The target was a phage gp6-like head-tail connector protein from Aquitalea, possibly a single domain of it. The site was a largely helical surface with adjoining loops, and the binder was a nanobody (VHH).

Target: MAAILMLDEIKQQCRIEPDQTEEDDLLQQMEAAAVRACEDKIGGPLLHTPRQLVLSRWPLQGFLLLPTPNAFQVDRVEILQQGVMQEWTSWSARAEPESNALYLYCRQAWPLVDQDSDAIRIRYQAGLAASGEGVPEAVRQWLRFRVATYYQYREQFVSGNVANLGTALVDSLLHAYQFQEVVL

Starting nanobody: QVQLQESGGGLVQPGGSLTLSCAASGYTFSKYAVGWFRQAPGKENEGVAAILSNGSTTTYADSVKGRFTISRDNAKDTVYLRMNSLKPEDTAIYYCASLELIRGGDFKVKYWGQGTQVTVSS

In silico complex, binder last:
Amino acid sequence: MAAILMLDEIKQQCRIEPDQTEEDDLLQQMEAAAVRACEDKIGGPLLHTPRQLVLSRWPLQGFLLLPTPNAFQVDRVEILQQGVMQEWTSWSARAEPESNALYLYCRQAWPLVDQDSDAIRIRYQAGLAASGEGVPEAVRQWLRFRVATYYQYREQFVSGNVANLGTALVDSLLHAYQFQEVVL
Amino acid sequence: QVQLQESGGGLVQPGGSLTLSCAASGYTFSKYAVGWFRQAPGKENEGVAAILSNGSTTTYADSVKGRFTISRDNAKDTVYLRMNSLKPEDTAIYYCASLELIRGGDFKVKYWGQGTQVTVSS
């Protein structure tokens, strides 16, 4: 996986001399864990990542919300007809930036599909940026803070089973990149 | 007995400045991260700024970034929030909170302060 934060900026955040390399592997592991935690909180990938949605049937309305925040492009729609997966092209997709959603629309009607759990396959792209440098600064700030937290407390773990109540401050940086409910 | 007591709140005009202080006692202040939170009337509590126990790692809400500065003095068991360029939307009760790291890298609030009112009005 390509790193979002480079070692130099992690070292700067953690106040580690650039030429100290003894902890490089640990810092890279902490960065990967921070990215994982960030993606879990957002509900989607930070870097552009291909995704696949498999459905057994179309929705009743003429649109379908792709299930990943910050989806931005539908690549291909395939449908099962008469036992054969076929590409279907009579669709359009529209991003709703205010909610971080991407919707798939049928141009006329949803095509009929065979009865199968895998009757519909939608391949799409999701993520905030093509590269780590393109990740929004608020998200990069969140990541730097999380890595510094891991580093600061790496030897002072306390086993705890409590719900997380105190992260609202830091997690507010991620709010703009989660699904939003849009009231019309 | 654990205590976090904020001070330095008050009434200020838009564009003005205030510095909030939070004095801690009754626990090992230097082991914990500290956050400032605020609650405006009729709104949910929101985080404003946080600082790790090392005194140098900080983060801010987007709404205050560039205007507010969090700092701490572990020798005095005190955390500060320097607020510049204050706006009416900064009006709230401000709380400091001692934060405890939990598994996974998230924080929970271990101790809350009593709160101090900041009012930005012309």

Residues are numbered sequentially along each chain, not by an antibody scheme. All structures and binding outcomes came from computation, not experiment. Each candidate carried one nanobody mutation and was compared with the incumbent, the best design up to that point.

## Candidate 1: G104W

Predicted affinity following G104W decreased relative to the starting design. In CDR3, Gly104 had made backbone hydrogen bonds to the target's Arg146 and Tyr150. The variant had no reliable pose, but a bulky indole may have obstructed that close approach.

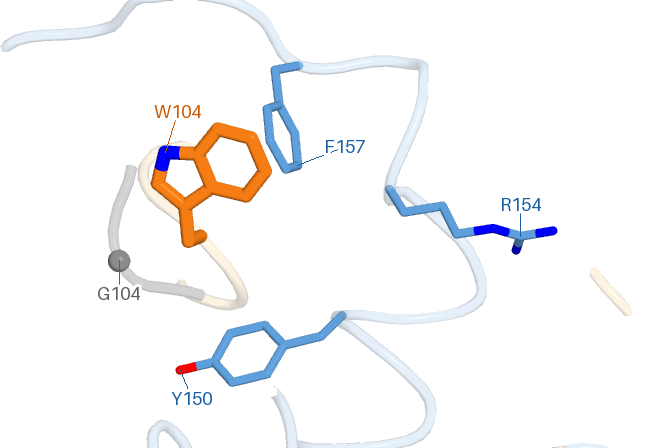
G104W overlaid on the earlier pose near Tyr150, Arg154 and Phe157, with the old side chain gray, the new one orange and target residues blue. Only one of the repeated predictions is pictured each time, with dashes for its possible hydrogen bonds; the description keeps to bonds found in a majority of the models.

## Candidate 2: A33W

The complex bearing A33W was predicted to be looser than the incumbent's. Ala33 in CDR1 had only grazed the target's Tyr153. Tryptophan could not be placed with confidence, and the gap may have been too small for it.

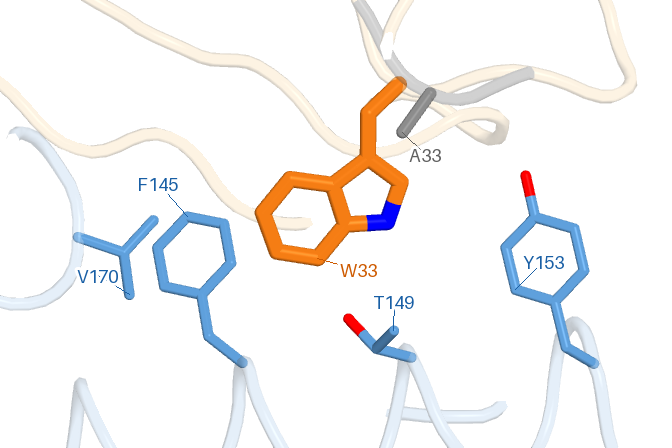
A33W with target residues Phe145, Thr149, Tyr153 and Val170.

## Candidate 3: T58L

Variant T58L showed a computed loss in affinity. Thr58 in CDR2 had made only marginal contact with the target's Phe145, and the variant's pose was uncertain. The contacts did not explain the loss.

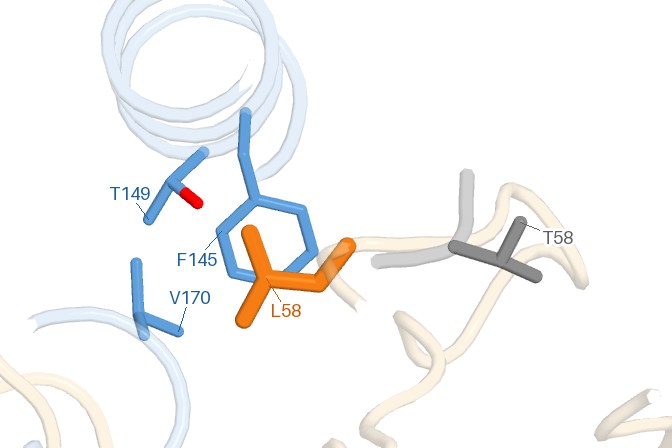
T58L overlaid on the earlier pose near target Phe145, Thr149 and Val170.

## Candidate 4: F107K

F107K was expected to weaken binding. Phe107 in CDR3 had rested against the target's Thr149. No dependable pose emerged, but a flexible, charged lysine was probably a poor substitute for a nonpolar ring.

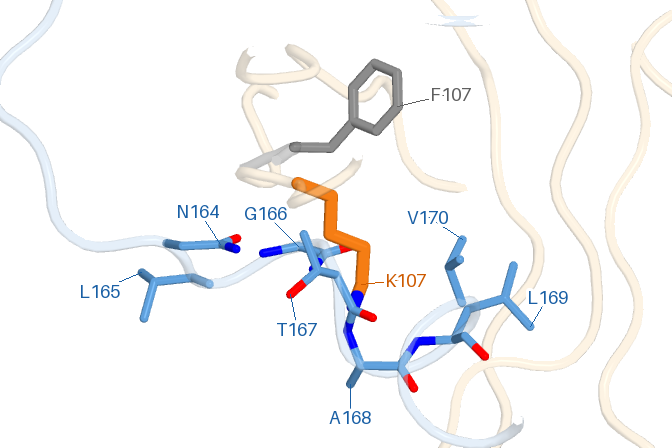
F107K overlaid on the earlier pose beside target residues Asn164 to Val170.

## Candidate 5: G104E

G104E hurt predicted binding and left the pose unresolved. Glutamate might have paired with the target's Arg146, yet it fared poorly, as tryptophan had. This suggested that Gly104's backbone hydrogen bonds relied on glycine's small size or conformational freedom.

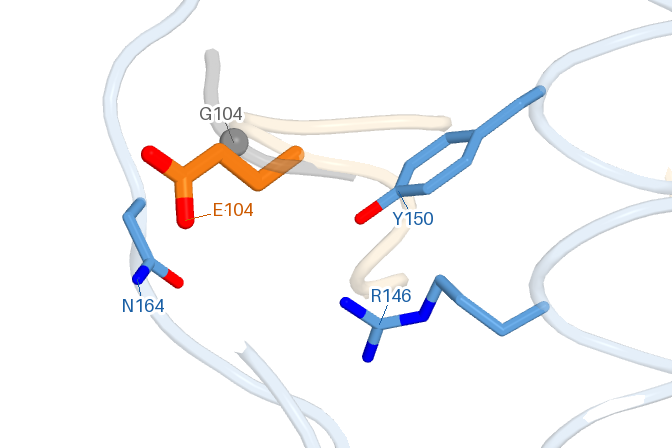
G104E with target residues Arg146, Tyr150 and Asn164.

## Candidate 6: S53G

The predicted effect of S53G was a reduction in binding. Ser53 in CDR2 had hydrogen-bonded to the target's Gln152 and Tyr153. The new pose was doubtful, but losing the hydroxyl plausibly removed a polar anchor.

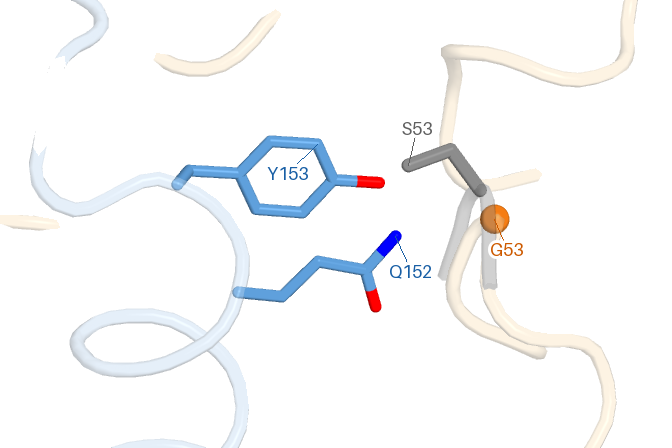
S53G with target residues Gln152 and Tyr153.

## Candidate 7: G105S

Computed affinity fell following G105S. The backbone of Gly105 in CDR3 had hydrogen-bonded to the target's Arg146. With no trustworthy pose the cause was uncertain, though even a small side chain can restrict a glycine-rich loop.

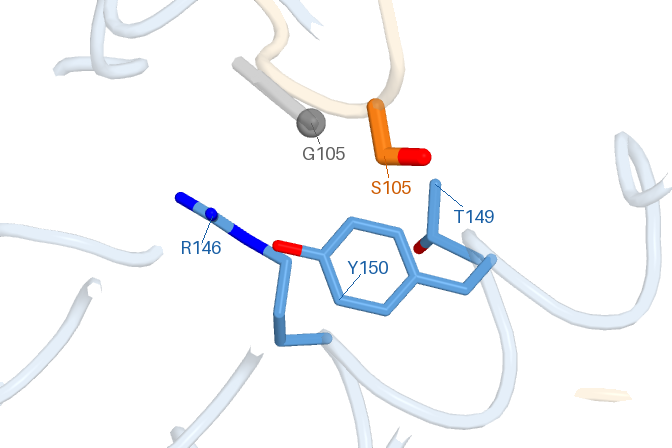
G105S with target residues Arg146, Thr149 and Tyr150.

## Candidate 8: G105E

The modelled complex with G105E was likely looser than the incumbent's, and its geometry was unreliable. A negative charge near the target's Arg146 did not compensate for replacing glycine. Together with G105S, this pointed to a constraint on space or backbone shape.

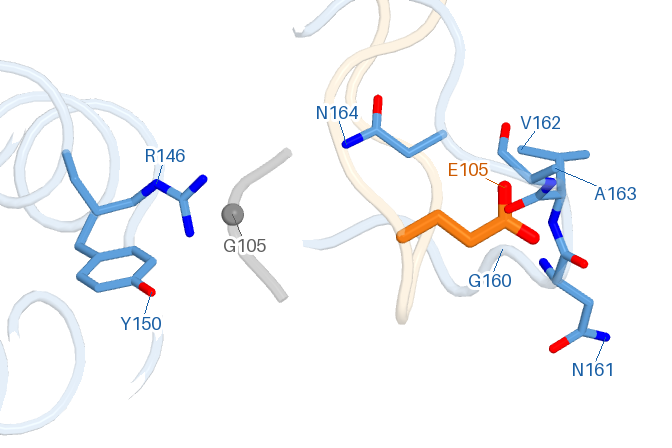
G105E overlaid on the earlier pose near target Arg146, Tyr150 and Gly160 to Asn164.

## Candidate 9: F107Y

Variant F107Y registered a loss in predicted affinity. Tyrosine kept the ring that had met the target's Thr149 and added a hydroxyl, but gave no convincing pose. As with lysine, a polar group may have been unwelcome here. The starting design remained the incumbent.

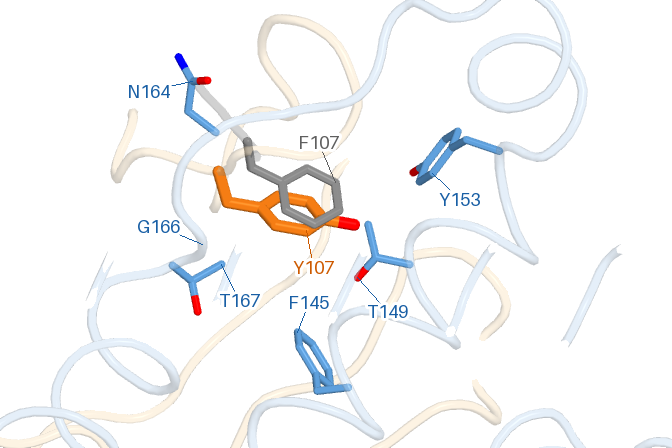
F107Y with target residues including Phe145, Thr149, Gly166 and Thr167.

## Candidate 10: L101V

L101V was expected to strengthen binding. Leu101 in CDR3 had packed against the target's Tyr153. Valine kept that contact, added the target's Thr149 and Phe157, and formed a backbone-to-backbone hydrogen bond with its Val158. The shorter, beta-branched side chain probably let the two loops lie closer together.

The pose also shifted. The nanobody's Ala33 gained a backbone hydrogen bond to target Tyr153, and framework residues Phe37 and Asn45 reached target Leu165. Hydrogen bonds were lost from the nanobody's Asn54 to target Gln152, and from its Tyr60 and Lys65 to target Gln141. L101V was carried forward as the incumbent.

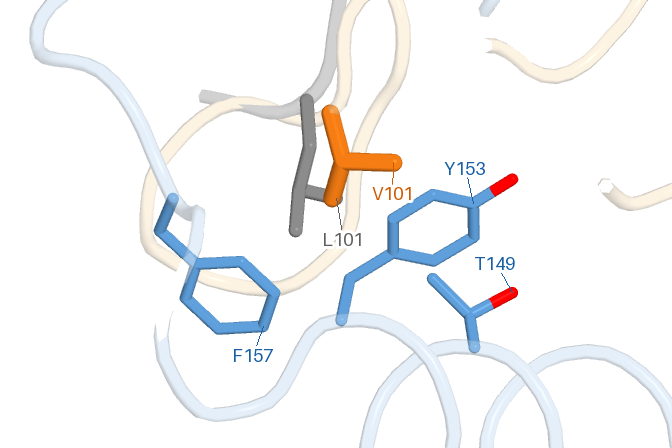
L101V with target residues Thr149, Tyr153 and Phe157.

## Candidate 11: L52F

L52F severely hurt predicted binding. Leu52 in CDR2 had nestled among the target's Phe145, Ala148 and Tyr153. The variant could not be positioned reliably, and a larger, rigid ring may have overfilled a space that suited leucine.

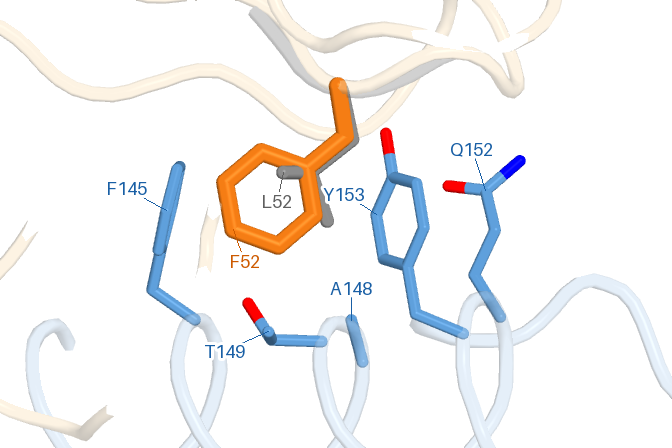
L52F overlaid on the earlier pose near target Phe145, Ala148, Thr149, Gln152 and Tyr153.

## Candidate 12: T58I

The computed effect of T58I was roughly neutral, and it was not retained. In the incumbent, Thr58 made a backbone hydrogen bond to the target's Gln141. Isoleucine only brushed that residue and Phe145, while the nanobody's Phe107 lost contact with target Val170. Isoleucine shares threonine's beta branch, which might explain why it was tolerated when leucine was not, although those mutations were made in different backgrounds.

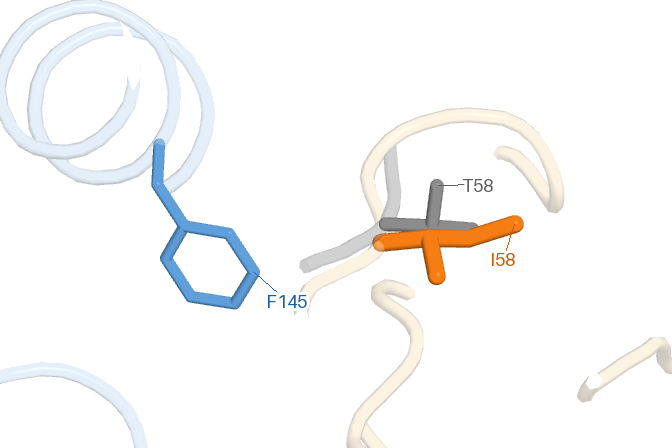
T58I with target residue Phe145.

## Candidate 13: S53E

Predicted affinity decreased sharply following S53E. Ser53 had made backbone hydrogen bonds to the target's Gln152 and Tyr153, with a side-chain bond to Tyr153 as well. Glutamate yielded no credible pose. Since glycine had also been unfavorable, the position appeared to need a compact hydrogen-bonding side chain.

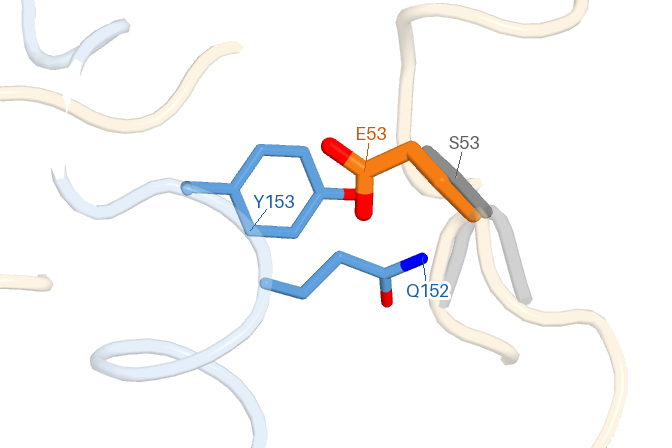
S53E overlaid on the earlier pose near target Gln152 and Tyr153.

## Candidate 14: A50L

The complex bearing A50L was predicted to be tighter than the incumbent's. Ala50 in CDR2 had scarcely reached the target's Phe145 and Leu169. Leucine packed against target Phe145 and Gly166, probably filling a nonpolar gap.

Nearby, the nanobody's Leu52 gained packing with target Gln152, its Asn54 regained a hydrogen bond to that residue, and its Thr59 met target Val170. Gly105 in CDR3 lost its backbone bond to target Arg146. A50L joined L101V in the new incumbent.

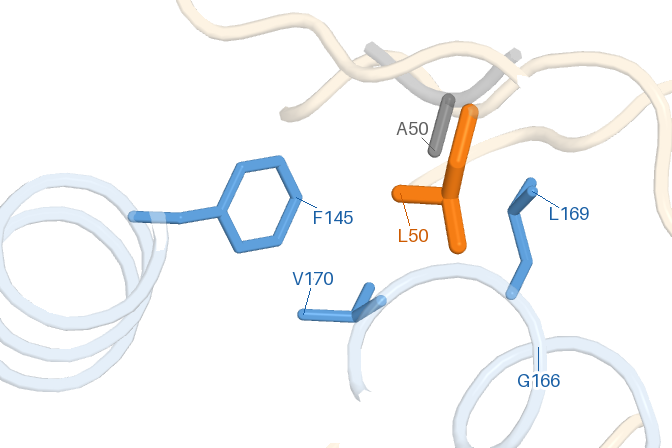
A50L with target residues Phe145, Gly166, Leu169 and Val170.

## Candidate 15: S56H

Variant S56H showed essentially no change in computed affinity and was not kept. Ser56 in CDR2 had hydrogen-bonded to the target's Arg15, whereas histidine packed against it. Around target Gln152, the nanobody's Ser53 gained a hydrogen bond, but Ser53 and Asn54 lost backbone bonds and Leu52 lost its packing. These exchanges apparently balanced out.

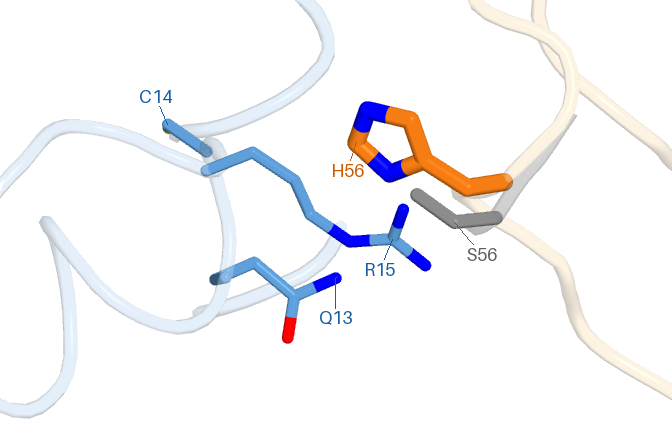
S56H with target residues Gln13, Cys14 and Arg15.

## Candidate 16: I102L

I102L was expected to leave binding about unchanged and was not adopted. Ile102 in CDR3 had lain against the target's Val158, while leucine met Gly160 and Asn161 further along that loop. The nanobody's Thr57 switched its hydrogen bond from target Gln13 to Gln152. The loop seemed to accommodate either isomer.

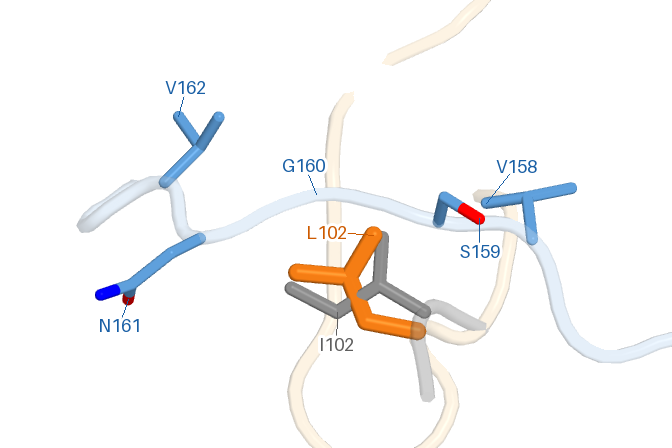
I102L beside target residues Val158 to Val162.

## Best design and interface preferences

The best design combined L101V and A50L. Its predicted binding was far better than that of the starting nanobody, although the modelled interface was only moderately certain.

Final nanobody: QVQLQESGGGLVQPGGSLTLSCAASGYTFSKYAVGWFRQAPGKENEGVALILSNGSTTTYADSVKGRFTISRDNAKDTVYLRMNSLKPEDTAIYYCASLEVIRGGDFKVKYWGQGTQVTVSS

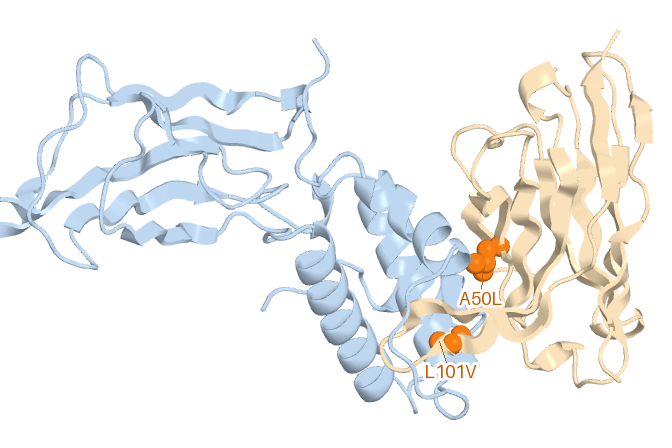
The final complex, with the target pale blue, the nanobody pale orange and the mutated side chains as orange spheres.

The predictions favored closely fitted nonpolar side chains over the target's helical surface around Phe145, Thr149, Tyr153 and Gly166: leucine at nanobody positions 50 and 52, valine at 101 and phenylalanine at 107. In the preferred pose, the CDR3 backbone at Val101 and Arg103 paired with target Val158, and framework residues Phe37, Asn45 and Trp112 covered target Leu165.

On the polar side, the predictions favored serine at nanobody position 53, facing target Gln152 and Tyr153, and glycines at 104 and 105, near target Arg146. The nanobody's Asp106 formed salt bridges with target Lys41 and Arg146 but lay close to the like-charged Asp171, and it was never varied. Nanobody positions 56, 58 and 102 each tolerated a substitution without benefit.

The predictions argued against large aromatics at nanobody positions 33 and 52, glycine or glutamate at 53, leucine at 58, replacing either glycine at 104 and 105, and polar or charged groups at 107.